Biochemist: The target is the KH-like domain of the GTPase Der from Mycobacterium bovis.

Target sequence: TRIATGPLNTWLTEVTAATPPPVRGGKQPRILFATQATARPPTFVLFTTGFLEAGYRRFLERRLRETFGFDGSPIRVNVRVRE

Starting minibinder: PLEDFRRIRRAAQRSLEASPEDAPEAFRELIDEFDRGAGVVRADPNLYDMHDHLKGAYRRVVRTGSSPDITEFKIIAKAAYERLQDLIAALEAQ

Predicted structure:
């Protein structure tokens, strides 16, 4: 299953607004955009300004699974921090 | 803004279609098209951030030439292509 970049980023904006990433070292990382890199296994890449705590990554994974119907399926969420 | 978006979309499509041999040239062209359209690009936060990440990914492709780095550039280029499709469609619907 593939999720188009538009709906994925709309979801991302809503989720992060409702539950922002934890602050680290006085800075809150921002998730700038996301896209689905592969469909098998479904792999999503988040492009960010900073490191995301492991718990927050698991939270996004759960919400993504619930929203887009990947329940019971392995998915991968990778983070790419801006250079 | 419509012509700029269409031009950048064509470059993104060429980047996605490029063979590994042609990838560095196609990728540089995409970066150049984003630069030329910088005015309309910075008006869209997603495109602005994608442009930033494409430049970093391009530098890695030039440095290493590796298949994973080429793949990473194409991942971002695909996201840009899809965003441009949405922006163009919105303008065409007006």
């Amino acid at each position: 299953t593939r999720i188009a970049t538009g709906p994925l980023n709309t979801w991302l904006t809503e989720v992060t607004a409702a539950t922002p990433p934890p602050v680290r070292g006085g800075k809150q990382p921002r998730i700038l955009f996301a896209t689905q890199a592969t469909a098998r296994p479904p792999t999503f890449v988040l492009f960010t300004t900073g490191f995301l705590e492991a718990g927050y990554r698991r939270f996004l994974e759960r919400r993504l699974r619930e929203t887009f119907g990947f329940d019971g399926s392995p998915i991968r969420v990778n983070v790419r921090v801006r250079e | 803004p419509l012509e700029d978006f269409r031009r950048i979309r064509r470059a993104a499509q060429r980047s996605l279609e490029a063979s590994p041999e042609d990838a560095p040239e196609a990728f540089r062209e995409l970066i150049d098209e984003f630069d030329r359209g910088a005015g309309v690009v910075r008006a869209d936060p997603n495109l602005y951030d994608m442009h930033d990440h494409l430049k970093g990914a391009y530098r890695r492709v030039v440095r290493t030439g590796s298949s994973p780095d080429i793949t990473e550039f194409k991942i971002i280029a695909k996201a840009a292509y899809e965003r441009l499709q949405d922006l163009i469609a919105a303008l065409e619907a007006q």

Structural biologist: All structures and outcomes here are a model's predictions, plausible but untested by experiment.

Biochemist: What does D49N/E82K do to the starting binder?

Structural biologist: D49, in binder helix 3, rests against target L32 and F33. E82, in helix 4, hydrogen-bonds to target T5, including its backbone. The pair is expected to hurt badly. No reliable bound arrangement emerges; losing either acid could be responsible.

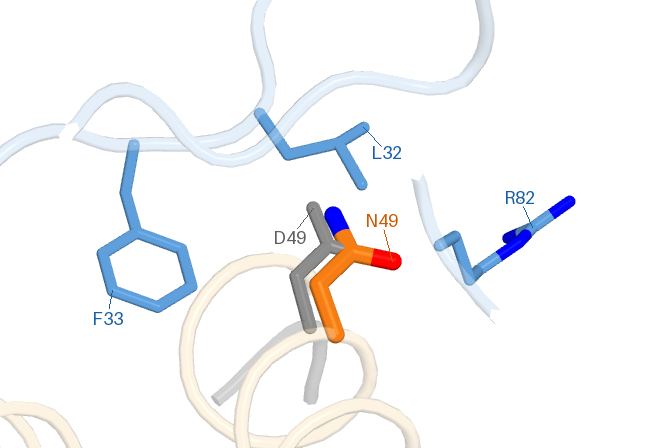
D49N beside target L32, F33 and R82, with the old side chain gray, the new one orange and target residues blue. Only one of the repeated predictions is pictured each time, with dashes for its possible hydrogen bonds; the discussion ignores those that don't recur across predictions.

Biochemist: And N46M, also on the starting design?

Structural biologist: N46, in helix 3, only grazes target N9, L32 and F33. This design is expected to be a much stronger binder and becomes the current lead. Methionine settles against N9, probably because its longer, flexible chain spans a gap that asparagine leaves.

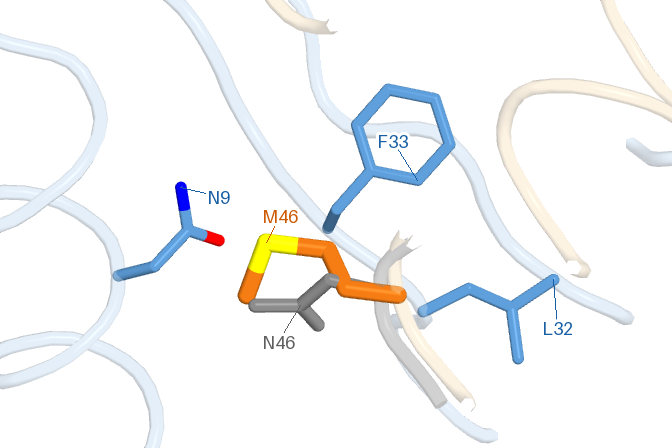
N46M near target N9, L32 and F33.

Biochemist: With M46 in place, what about D49L/I76F?

Structural biologist: D49 lies against target L32 and F33, and helix 4's I76 against F33 and F47. By the model, binding is far less likely. The binder has no clear placement. Leucine may remove a useful charge, or phenylalanine may crowd the target's rings.

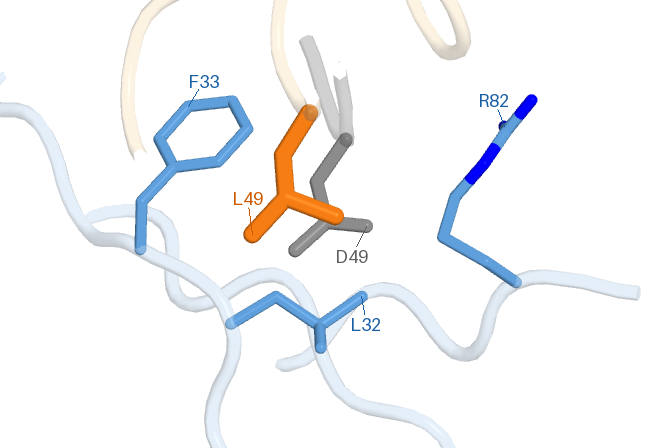
D49L with target L32, F33 and R82.

Biochemist: How does D52E/D86L fare?

Structural biologist: Both aspartates are peripheral: D52 brushes target R82, and D86 target G6. The edits are expected to hurt greatly. The new side chains stay just as peripheral, while binder K78 loses hydrogen bonds to target T35 and Q36. The local contacts don't explain so large a drop.

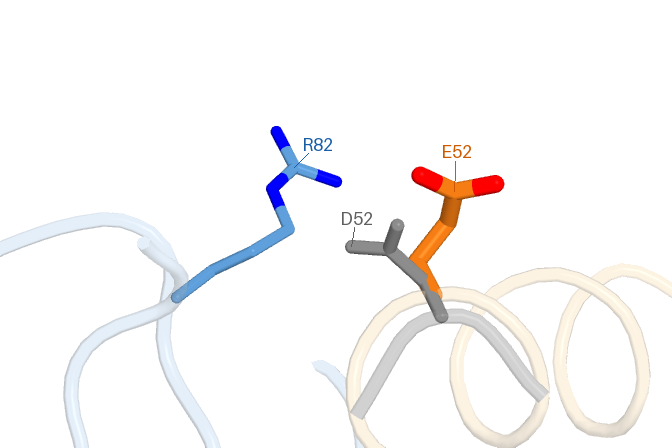
D52E beside target R82.

Biochemist: What happens with A79E/E82D?

Structural biologist: In helix 4, A79 sits against target T35, and E82 bonds to target T5. A much weaker binder is expected, with no dependable complex. Glutamate may not fit alanine's space, and aspartate may be too short to reach T5.

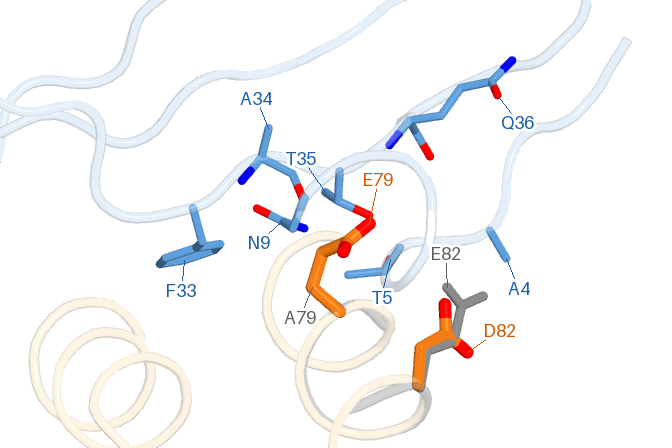
A79E/E82D laid onto the earlier design's pose, near target T5, F33 and T35.

Biochemist: And M50Y/I76F?

Structural biologist: M50, in helix 3, touches target F33, while I76 touches F33 and F47. The model makes this design far less likely to bind and cannot place it with confidence. Added rings could overfill this aromatic patch.

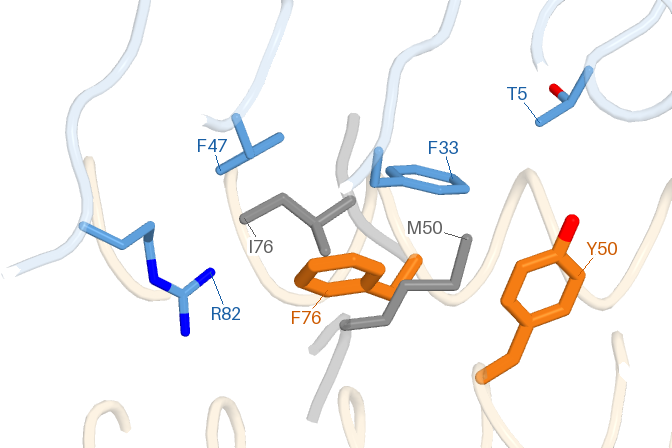
M50Y/I76F with target T5, F33, F47 and R82.

Biochemist: What about Y48G/K78Q?

Structural biologist: Y48, in helix 3, has no lasting target contact. K78, in helix 4, hydrogen-bonds to target T35 and the Q36 backbone, but lies near the positive R2. The pair is expected to help, and joins M46 in the current lead. Q78 only skims R2, binder E82 gains a salt bridge to R2, and M46 reaches target F33. Relief of charge repulsion is a plausible reason, though the glycine's share cannot be separated.

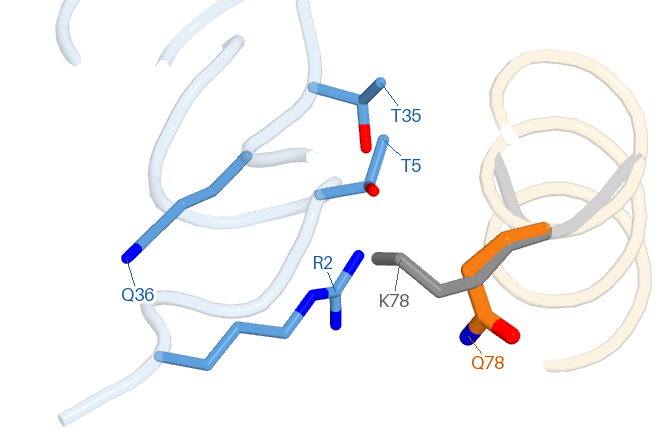
K78Q among target R2, T5, T35 and Q36.

Biochemist: What does E72K do on that background?

Structural biologist: E72, in helix 4, lies along target R80 and forms a salt bridge with it. Reversing the charge is expected to hurt severely. Lysine still touches R80, but the bridge is gone, suggesting that the attraction matters more than mere contact.

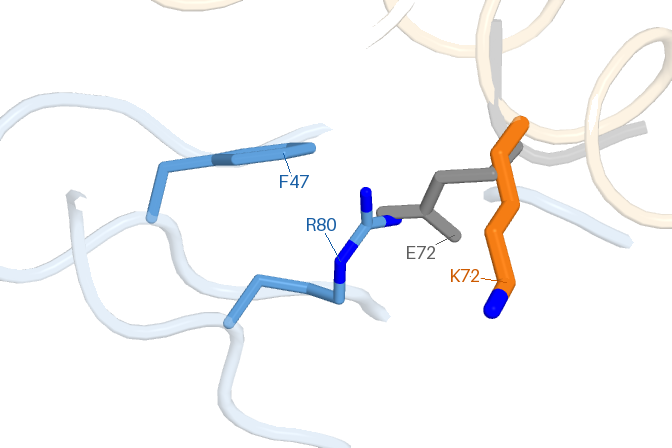
E72K beside target F47 and R80.

Biochemist: How about H53V/E82L?

Structural biologist: H53, in helix 3, meets target F33, F47 and R82; E82 holds target R2 and T5. This is expected to be a far weaker binder. Valine keeps histidine's partners, while leucine touches T5 without the hydrogen bonds or the R2 bridge. That polar loss may dominate, even though binder D49 gains a bridge to target R30 and binder R60 leans on target E83.

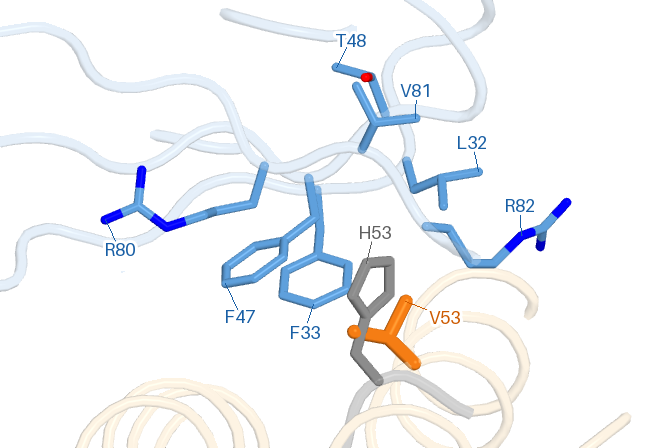
H53V with target F33, F47, R82 and their neighbors.

Biochemist: And M50I alone?

Structural biologist: M50 rests on target F33. With isoleucine, the design is less likely to bind, by the model. The F33 contact persists, so the cause is unclear; perhaps a branched chain adapts to the ring less well than flexible methionine.

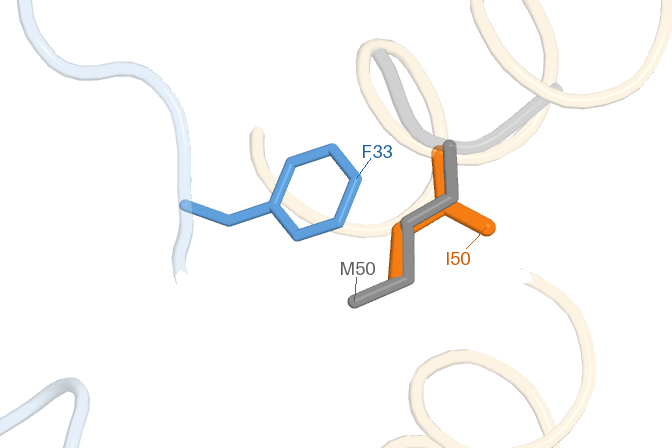
M50I beside target F33.

Biochemist: What comes of R60N/A79Q?

Structural biologist: R60, in helix 3, forms a salt bridge with target E83, and A79 now nestles against target F33 and T35. These edits are expected to hurt a great deal. The binding mode becomes uncertain. Asparagine lacks the charge for that bridge, and glutamine may be too large for alanine's spot.

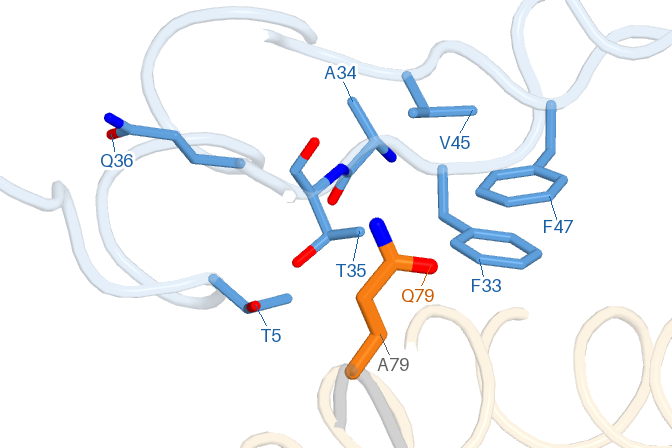
A79Q laid onto the earlier design's pose, near target F33, T35, V45 and F47.

Biochemist: What about I75V/E82K?

Structural biologist: I75, in helix 4, contacts target A37, and E82 engages target R2 and T5. Binding becomes much less likely in the model, which finds no convincing complex. Valine shortens a nonpolar contact, while lysine would presumably repel R2.

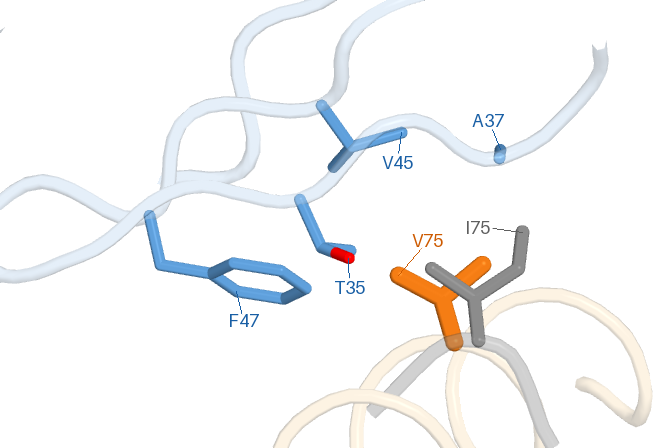
I75V near target T35, A37, V45 and F47.

Biochemist: How does M50Y do by itself?

Structural biologist: It replaces the methionine lying on target F33, and a much weaker binder is expected. No trustworthy placement remains. Tyrosine thus does harm without I76F, possibly because its rigid ring cannot fit beside F33.

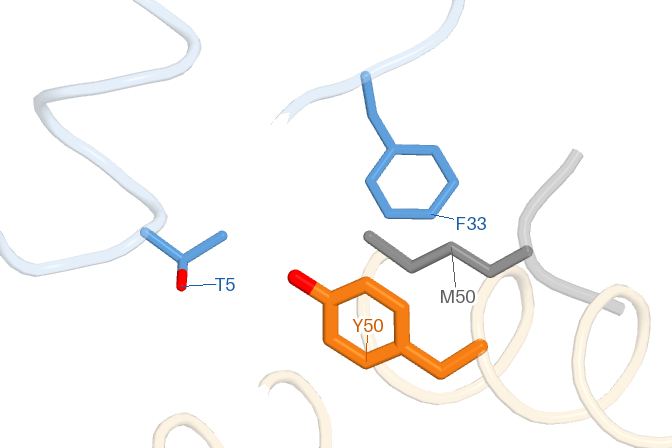
M50Y with target T5 and F33.

Biochemist: And E82Y?

Structural biologist: The glutamate bridges to target R2 and hydrogen-bonds to T5. This single edit is expected to hurt sharply, leaving the binder's position unresolved. A bulky, neutral ring probably cannot reproduce the carboxylate's polar contacts.

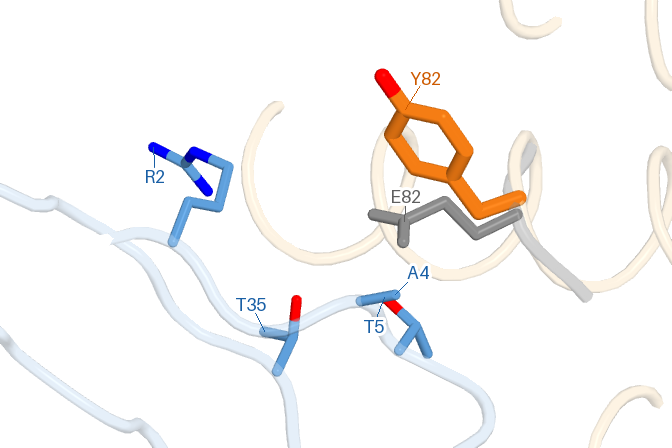
E82Y among target R2, A4, T5 and T35.

Biochemist: What happens with I76L/E82K?

Structural biologist: In the current lead, I76 touches target F47, and E82 pairs with target R2 and T5. The design is far less likely to bind, by the model. Leucine reaches both F33 and F47, and binder D52 gains a bridge to target R82. Lysine, however, loses the T5 hydrogen bonds and puts positive charge beside R2, which seems the likelier cause.

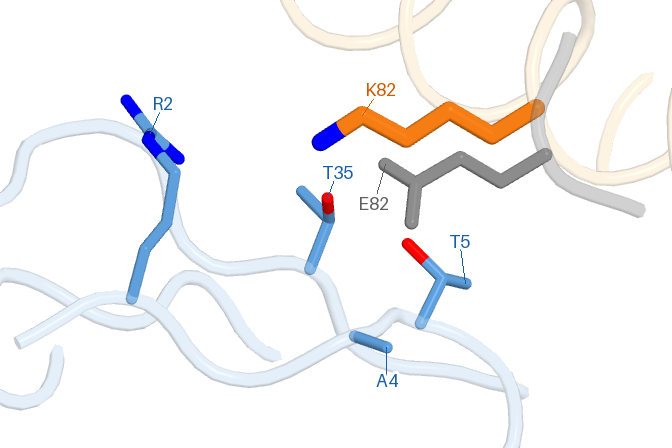
E82K near target R2, A4, T5 and T35.

Biochemist: What about M50K?

Structural biologist: Methionine offers target F33 a nonpolar surface. Lysine is expected to hurt heavily, and no well-defined complex results. It is also long and flexible, so its charge is probably what this site rejects.

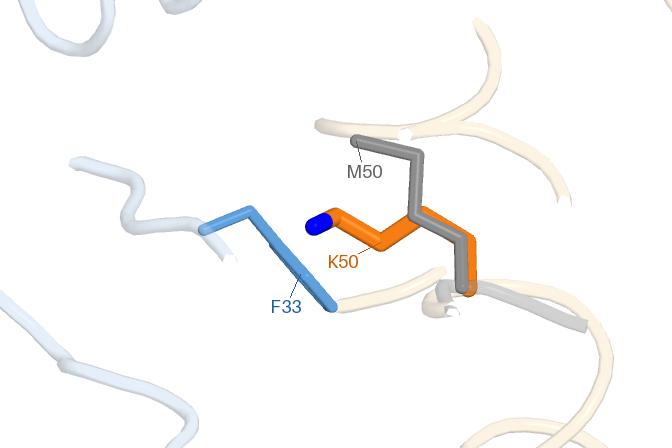
M50K laid onto the earlier design's pose, beside target F33.

Biochemist: And M50V/A79Y?

Structural biologist: Both original residues touch target F33, and A79 also meets T35. This design is expected to be a far weaker binder. Its docking is uncertain; valine may fall short of F33, while tyrosine may push helix 4 away from the target's strand.

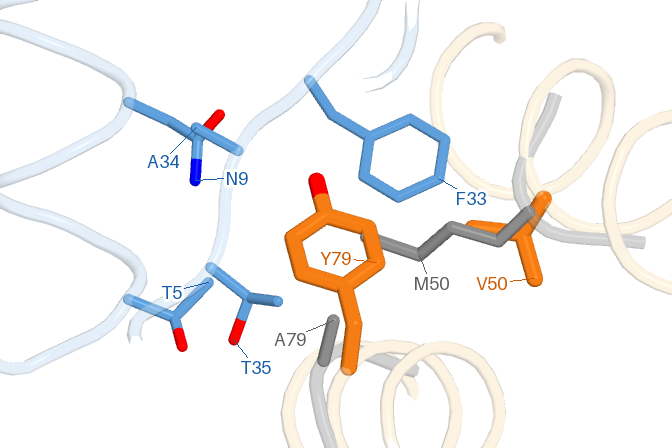
M50V/A79Y with target T5, N9, F33, A34 and T35.

Biochemist: How does H53F/Q78Y fare?

Structural biologist: H53 contacts target F33, F47 and R82, while Q78 hardly reaches target R2. A stronger binder is expected, and this becomes the current lead. F53 keeps those partners and adds target L32, R80 and V81. Y78 lies against R2 and binder I75 gains target V45, although E82 loses its R2 bridge. Phenylalanine probably fills the aromatic patch better, and tyrosine can cover arginine without repelling it, but neither edit is isolated.

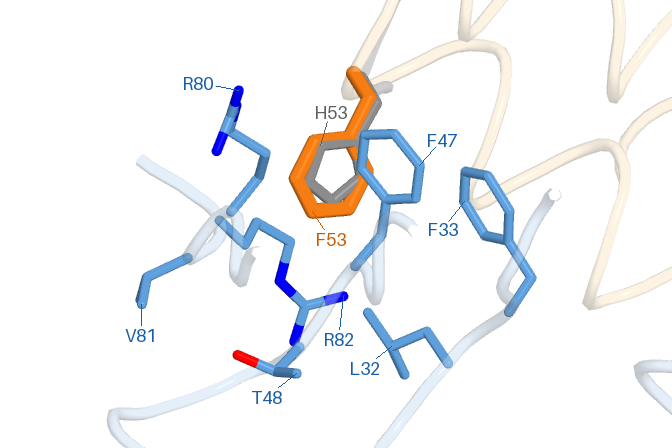
H53F among target L32, F33, F47, R80, V81 and R82.

Biochemist: Which design is best overall?

Structural biologist: That one, carrying N46M/Y48G/H53F/K78Y relative to the start. It is expected to be a much stronger binder than the starting design, and its interface is predicted with confidence.

Final sequence: PLEDFRRIRRAAQRSLEASPEDAPEAFRELIDEFDRGAGVVRADPMLGDMHDFLKGAYRRVVRTGSSPDITEFKIIAYAAYERLQDLIAALEAQ

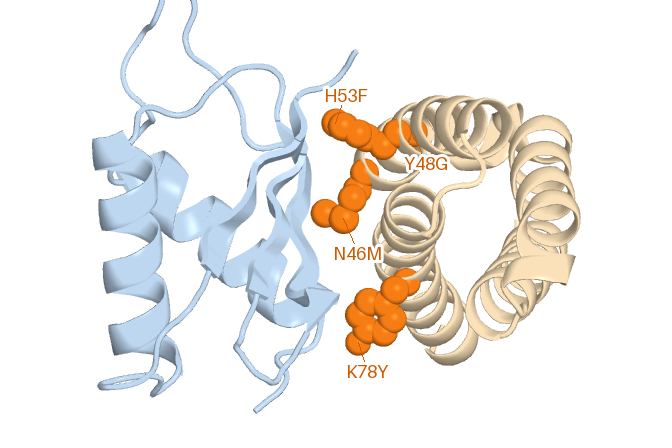
The whole final complex, target pale blue and binder pale orange, with side chains that differ from the start as orange spheres.

Biochemist: So what does this target want from a binder?

Structural biologist: The predictions favor nonpolar side chains from helices 3 and 4 fitted over the target's strands around F33 and F47. On the binder, that means methionine at 46 and 50, isoleucine at 75 and 76, and a small alanine at 79. Phenylalanine at 53 is favored together with tyrosine at 78, an uncharged neighbor for target R2.

Around that core, they favor matched polar groups: binder E72 against target R80, R60 against target E83, and D49 against target R82. Binder E82 keeps its hydrogen bonds to target T5 even when the R2 bridge goes, so those bonds appear to be its main job.

They disfavor lysine at 72, replacing the glutamate at 82, and branched, aromatic or positive side chains at 50. Enlarging A79, putting phenylalanine at 76, shortening I75, or replacing D49 or R60 also looks risky, though that evidence comes only from paired edits.